User: The target is an ABM domain-containing protein from Gammaproteobacteria.

Target sequence: MKQSIFVTAELKMNINQPREQVMQAIEQFCLDMQSEEGCLQAIATFDDKAPQRVILWEQYQDRAAIDAHFSMPHTQAFIASEVAELVQAFETQQGVKS

Starting nanobody, numbered sequentially along the chain: DVQLVESGGGLVQPGGSLRLSCAASGFTINDYTMGWFRQAPGKEREFIGAILRGAGVTFYAVSEKGRFTISRDNSKNTLYLQMNSLRPEDTAVYYCAASSEYSRDDSAVDYWGQGTLVTVSS

Structure prediction before any mutation:
Amino acid sequence: MKQSIFVTAELKMNINQPREQVMQAIEQFCLDMQSEEGCLQAIATFDDKAPQRVILWEQYQDRAAIDAHFSMPHTQAFIASEVAELVQAFETQQGVKS
Amino acid sequence: DVQLVESGGGLVQPGGSLRLSCAASGFTINDYTMGWFRQAPGKEREFIGAILRGAGVTFYAVSEKGRFTISRDNSKNTLYLQMNSLRPEDTAVYYCAASSEYSRDDSAVDYWGQGTLVTVSS
Repeated sequence: MKQSIFVTAELKMNINQPREQVMQAIEQFCLDMQSEEGCLQAIATFDDKAPQRVILWEQYQDRAAIDAHFSMPHTQAFIASEVAELVQAFETQQGVKS
Repeated sequence: DVQLVESGGGLVQPGGSLRLSCAASGFTINDYTMGWFRQAPGKEREFIGAILRGAGVTFYAVSEKGRFTISRDNSKNTLYLQMNSLRPEDTAVYYCAASSEYSRDDSAVDYWGQGTLVTVSS
């Protein structure tokens, strides 16, 4: 049985642009990710107490879907826009069922 | 045994270029996020950039953008750092790093090289 892969990514929004514009760009990126065949979930959450912090909650069918995500033009465009920096990212799976 | 061996460091004049190599053994570099860090005398070790496992997307620290380029050659199992327009403040020990996950924090690194010294001085 195939297990999907969860990706949790922390971004830091750059302060040289209005925060609302950066948030809109990140939410649009999540919509673009949702259009990817192998992407099962893409959600951005924003930290009110640390206003530059964003957590992306992603889920992909398999490793090949993650590799495809990084090859997508919208992913490359988002990275090139420099509206945010990638701070860290983790790949995790659901625990073993008893 | 896992090993990362840096080479290509040395003395270079300001404005010059160097290419650092990091030869990996005991694992396949395409399966890891490979990165470069540096530590200047009396400073904390700082992140330079990384190339992600698989698709090979690169991320750089903002301060190094445009002068440094990370690449890899999977057939030689070797990571590279091309440094251009070198300045005296680039003087540091440069470290190759391998990690299963992406992080700018050096505490997340699984394997380190021993480092190669780069000195930028007239």

Model: All structures and binding outcomes here are computational estimates, not measurements.

User: What do the nanobody mutations Arg53→Pro in CDR2 and Arg104→Lys in CDR3 do together?

Model: The design underperforms badly in silico and cannot be placed reliably. Originally, Arg53 forms a salt bridge with target Glu91, and Arg104 with target Glu85. Proline removes a charge and lysine shortens a side chain, but their effects are not separable here.

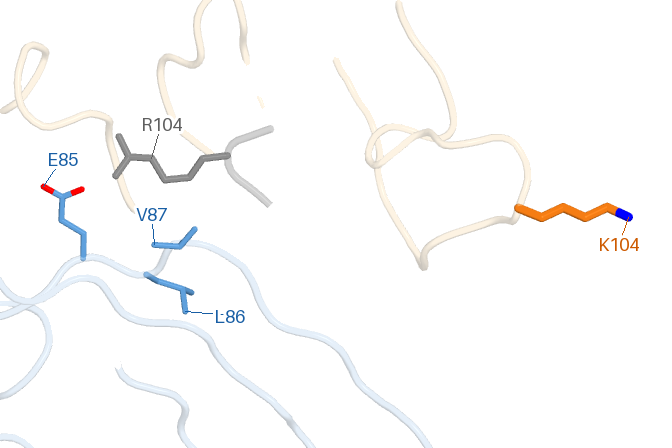
Arg104→Lys overlaid on the earlier pose, with the old side chain gray, the new one orange and target Glu85, Leu86 and Val87 blue. In every panel, a dashed line is a polar contact in that particular model; a bond that most other predictions lack is treated as absent in the text.

User: And Arg104→Trp alone?

Model: It is predicted to bind far more weakly than the start, with no dependable pose. Arginine pairs with target Glu85 and lies against target Val87. Tryptophan is bulky and uncharged, so it probably cannot fill both roles.

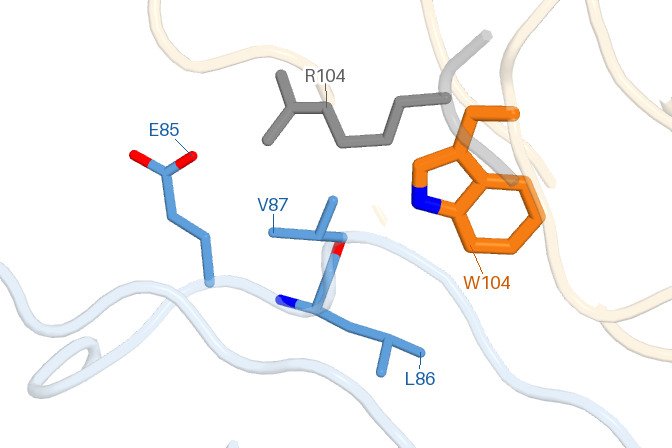
Arg104→Trp on the earlier pose, beside target Glu85 and Val87.

User: How about Gly54→His in CDR2 with Glu101→Arg in CDR3?

Model: The modelled interface improves, making this design the incumbent. Gly54 only grazes target Asp67, whereas histidine rests against target Arg63. Arg101 keeps the contact with target Phe90 and trades a hydrogen bond to the target's Glu91 backbone for one to its Gln88. Binder Ala55 also gains contact with target Phe70. Either mutation, or both, could be responsible.

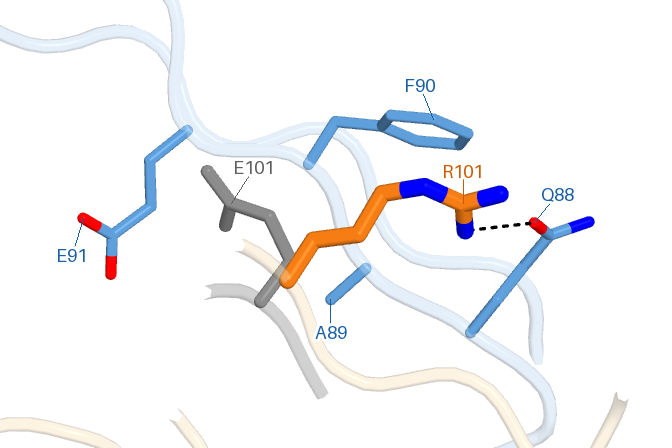
Glu101→Arg with target Gln88, Ala89, Phe90 and Glu91.

User: What if that design takes Val57→Met in CDR2 and Arg104→Val?

Model: It is far inferior by the score, and its placement is uncertain. Val57 touches target Phe70, where methionine may be too long, and valine at 104 cannot pair with target Glu85. Neither can be singled out.

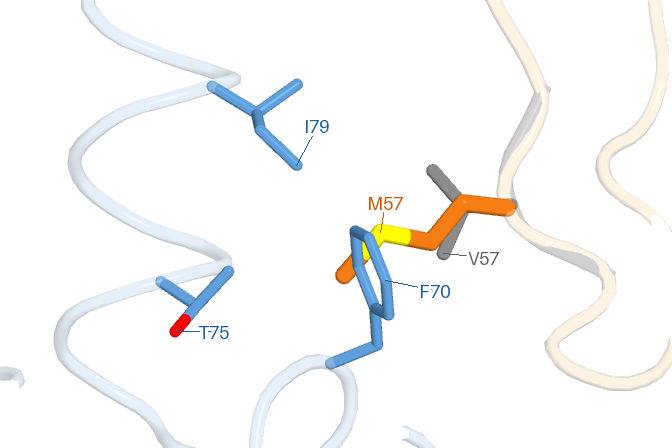
Val57→Met on the earlier pose, near target Phe70, Thr75 and Ile79.

User: What about Arg53→Lys?

Model: This design outperforms the incumbent in silico and replaces it. Like arginine, lysine forms a salt bridge with target Glu91 while sitting near the positive target Arg63. The unchanged contacts do not explain the gain.

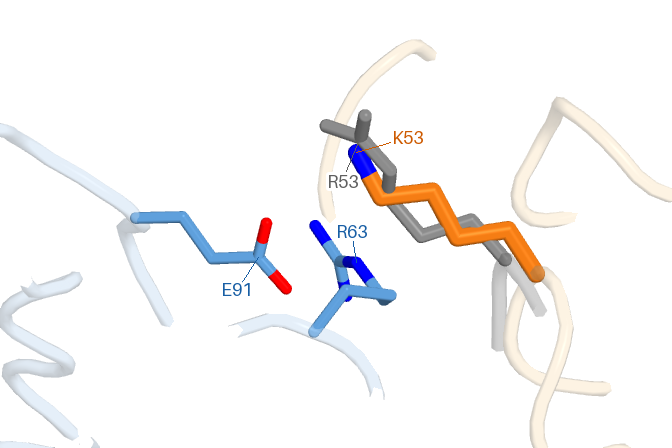
Arg53→Lys with target Arg63 and Glu91.

User: How does Ala55→Val in CDR2 fare?

Model: The modelled interface deteriorates sharply, leaving no trustworthy pose. Alanine sits against Phe70 on a target helix, possibly with no room for a branched side chain.

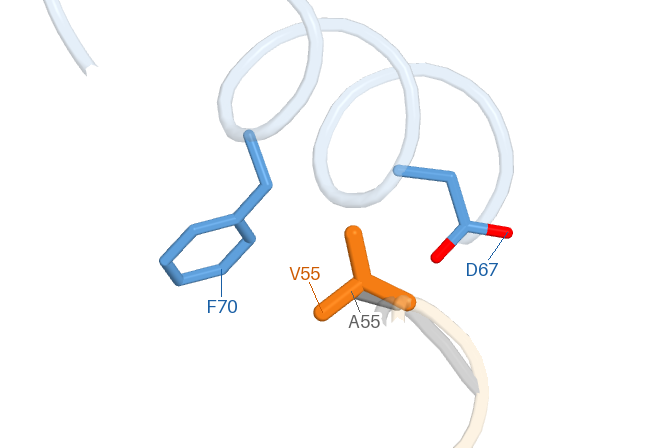
Ala55→Val on the earlier pose, beside target Asp67 and Phe70.

User: And His54→Tyr with Arg101→Asp?

Model: Together they are predicted to weaken binding greatly, and no clear arrangement emerges. Tyrosine may fit poorly against target Arg63, or the short, acidic aspartate may lose arginine's contacts with target Gln88 and Phe90.

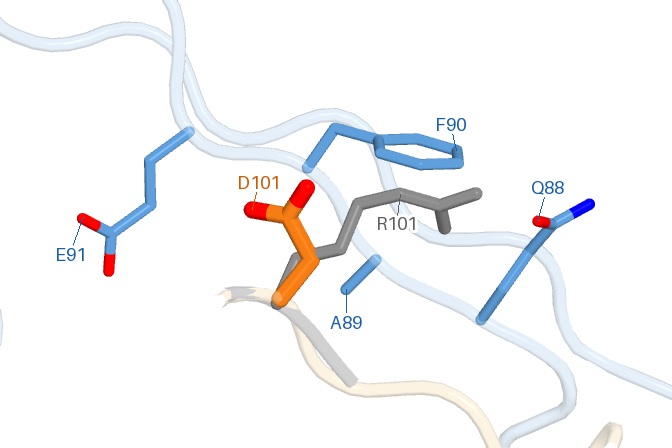
Arg101→Asp with target Gln88, Ala89, Phe90 and Glu91.

User: What does Tyr102→Ser in CDR3 do?

Model: It underperforms heavily in silico, without a credible pose. Tyrosine lies along the target strand at Leu86, Val87 and Gln88, hydrogen-bonds to the Leu86 backbone, and pairs its own backbone with target Ala89. Serine is probably too small to cover that surface.

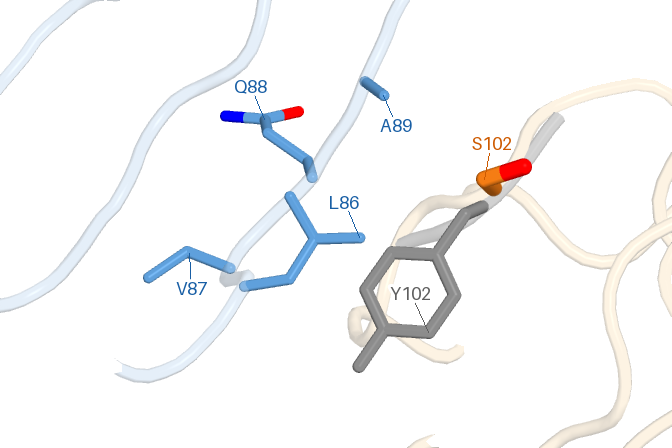
Tyr102→Ser on the earlier pose, along target Leu86 to Ala89.

User: What about Arg104→Lys by itself?

Model: By the score, it is far inferior to the incumbent. Lysine retains the salt bridge to target Glu85 and the backbone hydrogen bond with target Val87, but loses the packing against that valine. This suggests that arginine's length and flat guanidinium group matter beyond its charge.

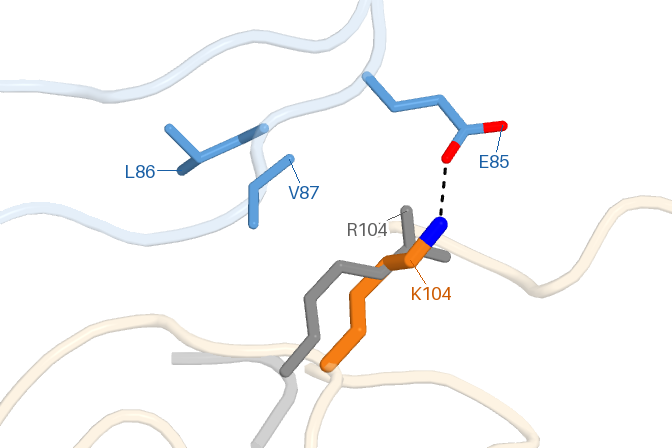
Arg104→Lys with target Glu85, Leu86 and Val87.

User: And Val57→Tyr with Ser103→Ile in CDR3?

Model: Much weaker binding is predicted, with the pose unresolved. Val57 meets target Phe70, while Ser103 only brushes target Val87 and Gln88. Added bulk at either site could crowd the interface.

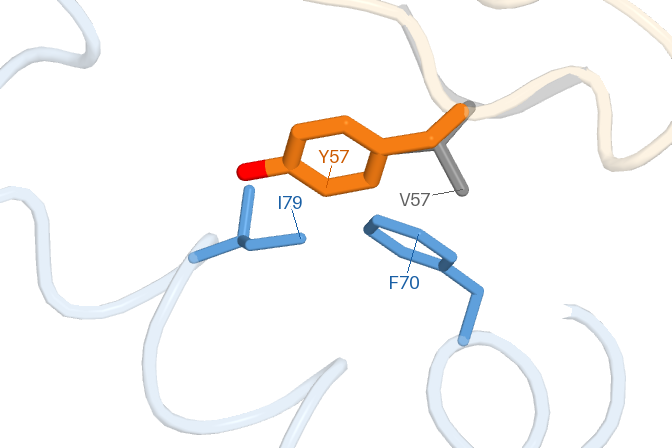
Val57→Tyr on the earlier pose, near target Phe70 and Ile79.

User: What happens with Arg104→Gly?

Model: The modelled interface deteriorates severely, and the nanobody has no reliable placement. Glycine leaves no side chain to reach target Glu85 or cover target Val87, and it may also loosen the loop.

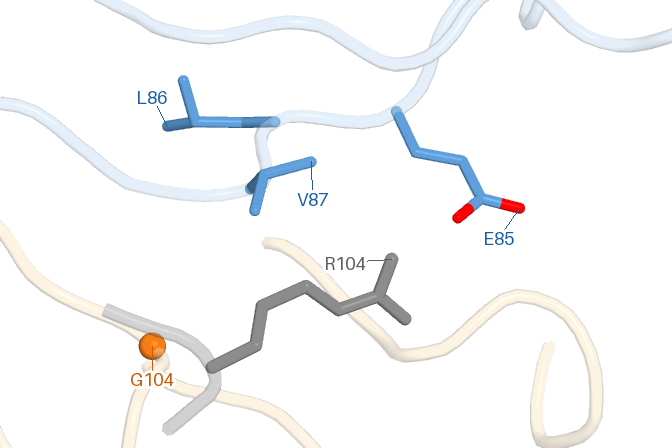
Arg104→Gly on the earlier pose, beside target Glu85 and Val87.

User: How about Ser103→Arg?

Model: This design underperforms by a wide margin in silico and yields no convincing complex. Serine makes little contact with target Val87 and Gln88, but a long, charged replacement may disturb the neighbouring binder residues that hold this strand.

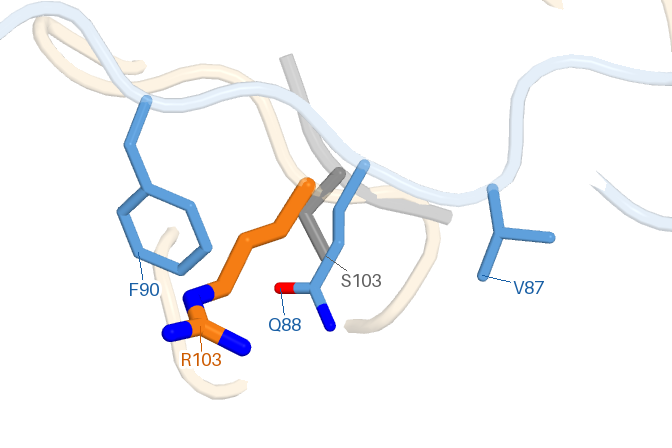
Ser103→Arg on the earlier pose, near target Val87, Gln88 and Phe90.

User: And Arg101→Leu?

Model: The mutation is predicted to weaken binding substantially, leaving the new contacts uncertain. Leucine might still touch target Phe90, but its side chain cannot make arginine's hydrogen bond to target Gln88, a plausible cause.

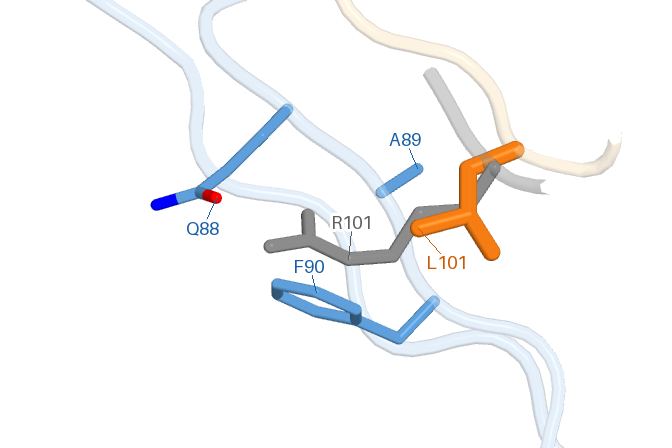
Arg101→Leu with target Gln88, Ala89 and Phe90.

User: What do Lys53→Tyr and Tyr102→Ser do together?

Model: The pair is greatly inferior by the score, with no settled pose. Tyrosine at 53 cannot form the salt bridge to target Glu91. However, Tyr102→Ser causes a large drop alone, so the cost at 53 is unknown.

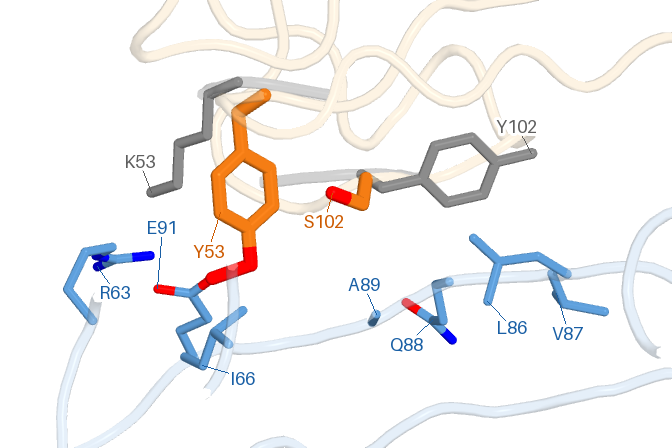
Tyr102→Ser and Lys53→Tyr with target Arg63, Ile66, Leu86 to Ala89, and Glu91.

User: How does Tyr102→Leu compare?

Model: It is predicted to bind far more weakly, and its position is unclear. Leucine is hydrophobic but, like serine, lacks the ring and far-reaching hydroxyl that seem to suit the target strand around Leu86.

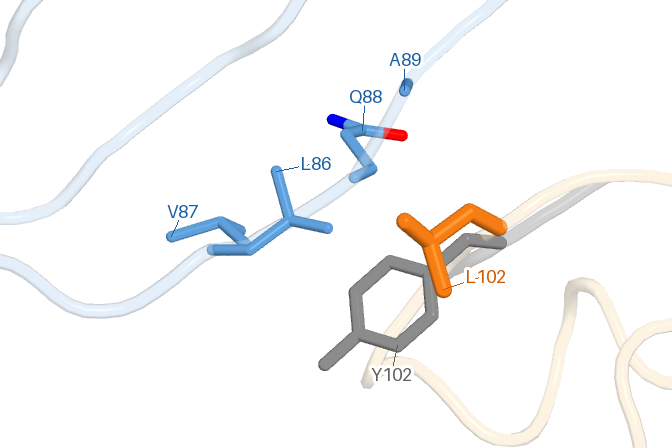
Tyr102→Leu along target Leu86 to Ala89.

User: What about Val57→Thr?

Model: This design is predicted to bind more tightly and becomes the incumbent. Threonine keeps valine's branched shape and its contact with target Phe70 while adding a hydroxyl. No new contact accounts for the improvement.

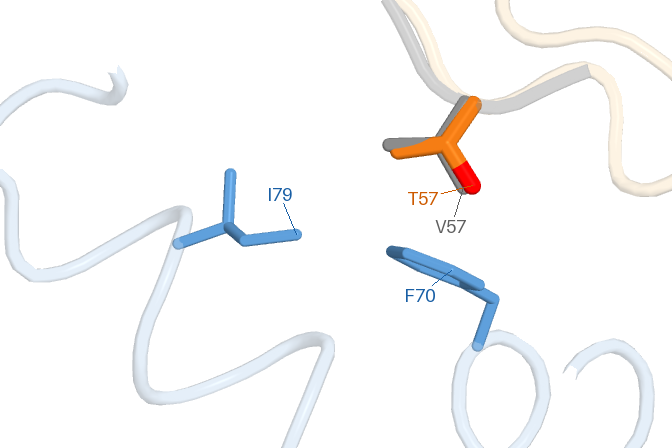
Val57→Thr with target Phe70 and Ile79.

User: And His54→Asp?

Model: The modelled interface deteriorates drastically, with no dependable pose. Histidine leans on target Arg63. Aspartate could in principle pair with that arginine, but it lacks the ring and may be repelled by nearby target Asp67.

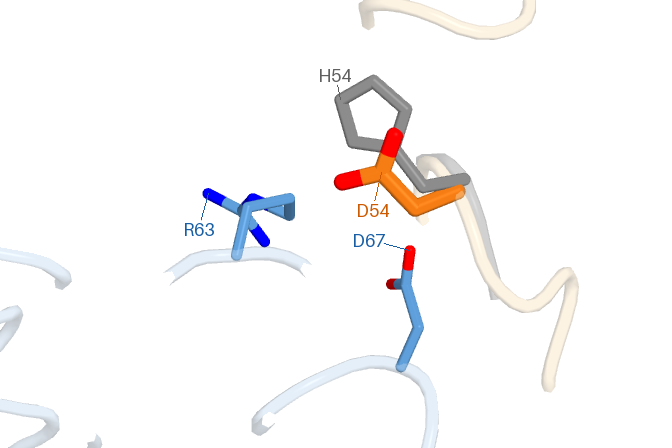
His54→Asp on the earlier pose, near target Arg63 and Asp67.

User: Which design is best overall?

Model: The one carrying Arg53→Lys, Gly54→His, Val57→Thr and Glu101→Arg. It far outperforms the start in silico, and its interface is predicted with moderate confidence.

Its sequence: DVQLVESGGGLVQPGGSLRLSCAASGFTINDYTMGWFRQAPGKEREFIGAILKHAGTTFYAVSEKGRFTISRDNSKNTLYLQMNSLRPEDTAVYYCAASSRYSRDDSAVDYWGQGTLVTVSS

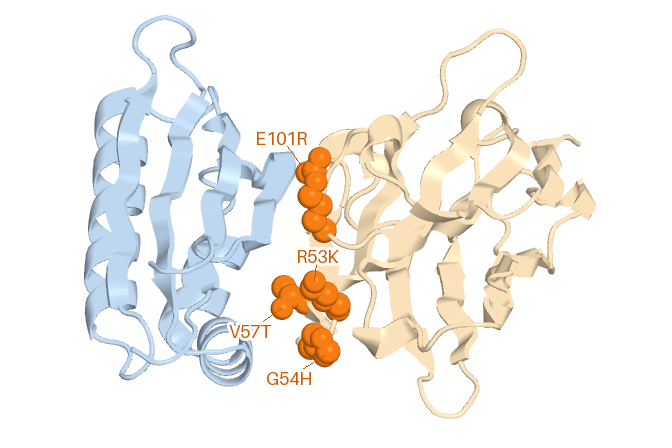
The final complex, with the target pale blue, the binder pale orange and side chains that differ from the start as orange spheres.

User: What does this target want from a binder?

Model: The predictions favor a CDR3 that follows the target strand from Glu85 to Phe90. Binder Arg104 supplies charge for target Glu85 and packing against target Val87, binder Tyr102 provides an aromatic surface and hydrogen bonds, and binder Arg101 reaches target Gln88, Ala89 and Phe90.

In CDR2, they favor lysine at 53 for target Glu91, histidine at 54 against target Arg63, and compact Ala55 and Thr57 around target Phe70. Other modelled contacts are untested by mutation: binder Leu52 with target Phe70, binder Phe59 with target Ile79 and Leu86, and framework Val62 and Lys65 with target Glu85 and Glu82, respectively.

The predictions argue against replacing binder Arg104, even with lysine, or exchanging Tyr102 for a smaller, nonaromatic residue. They also disfavor leucine at 101, aspartate at 54 and added bulk at 55 or 103.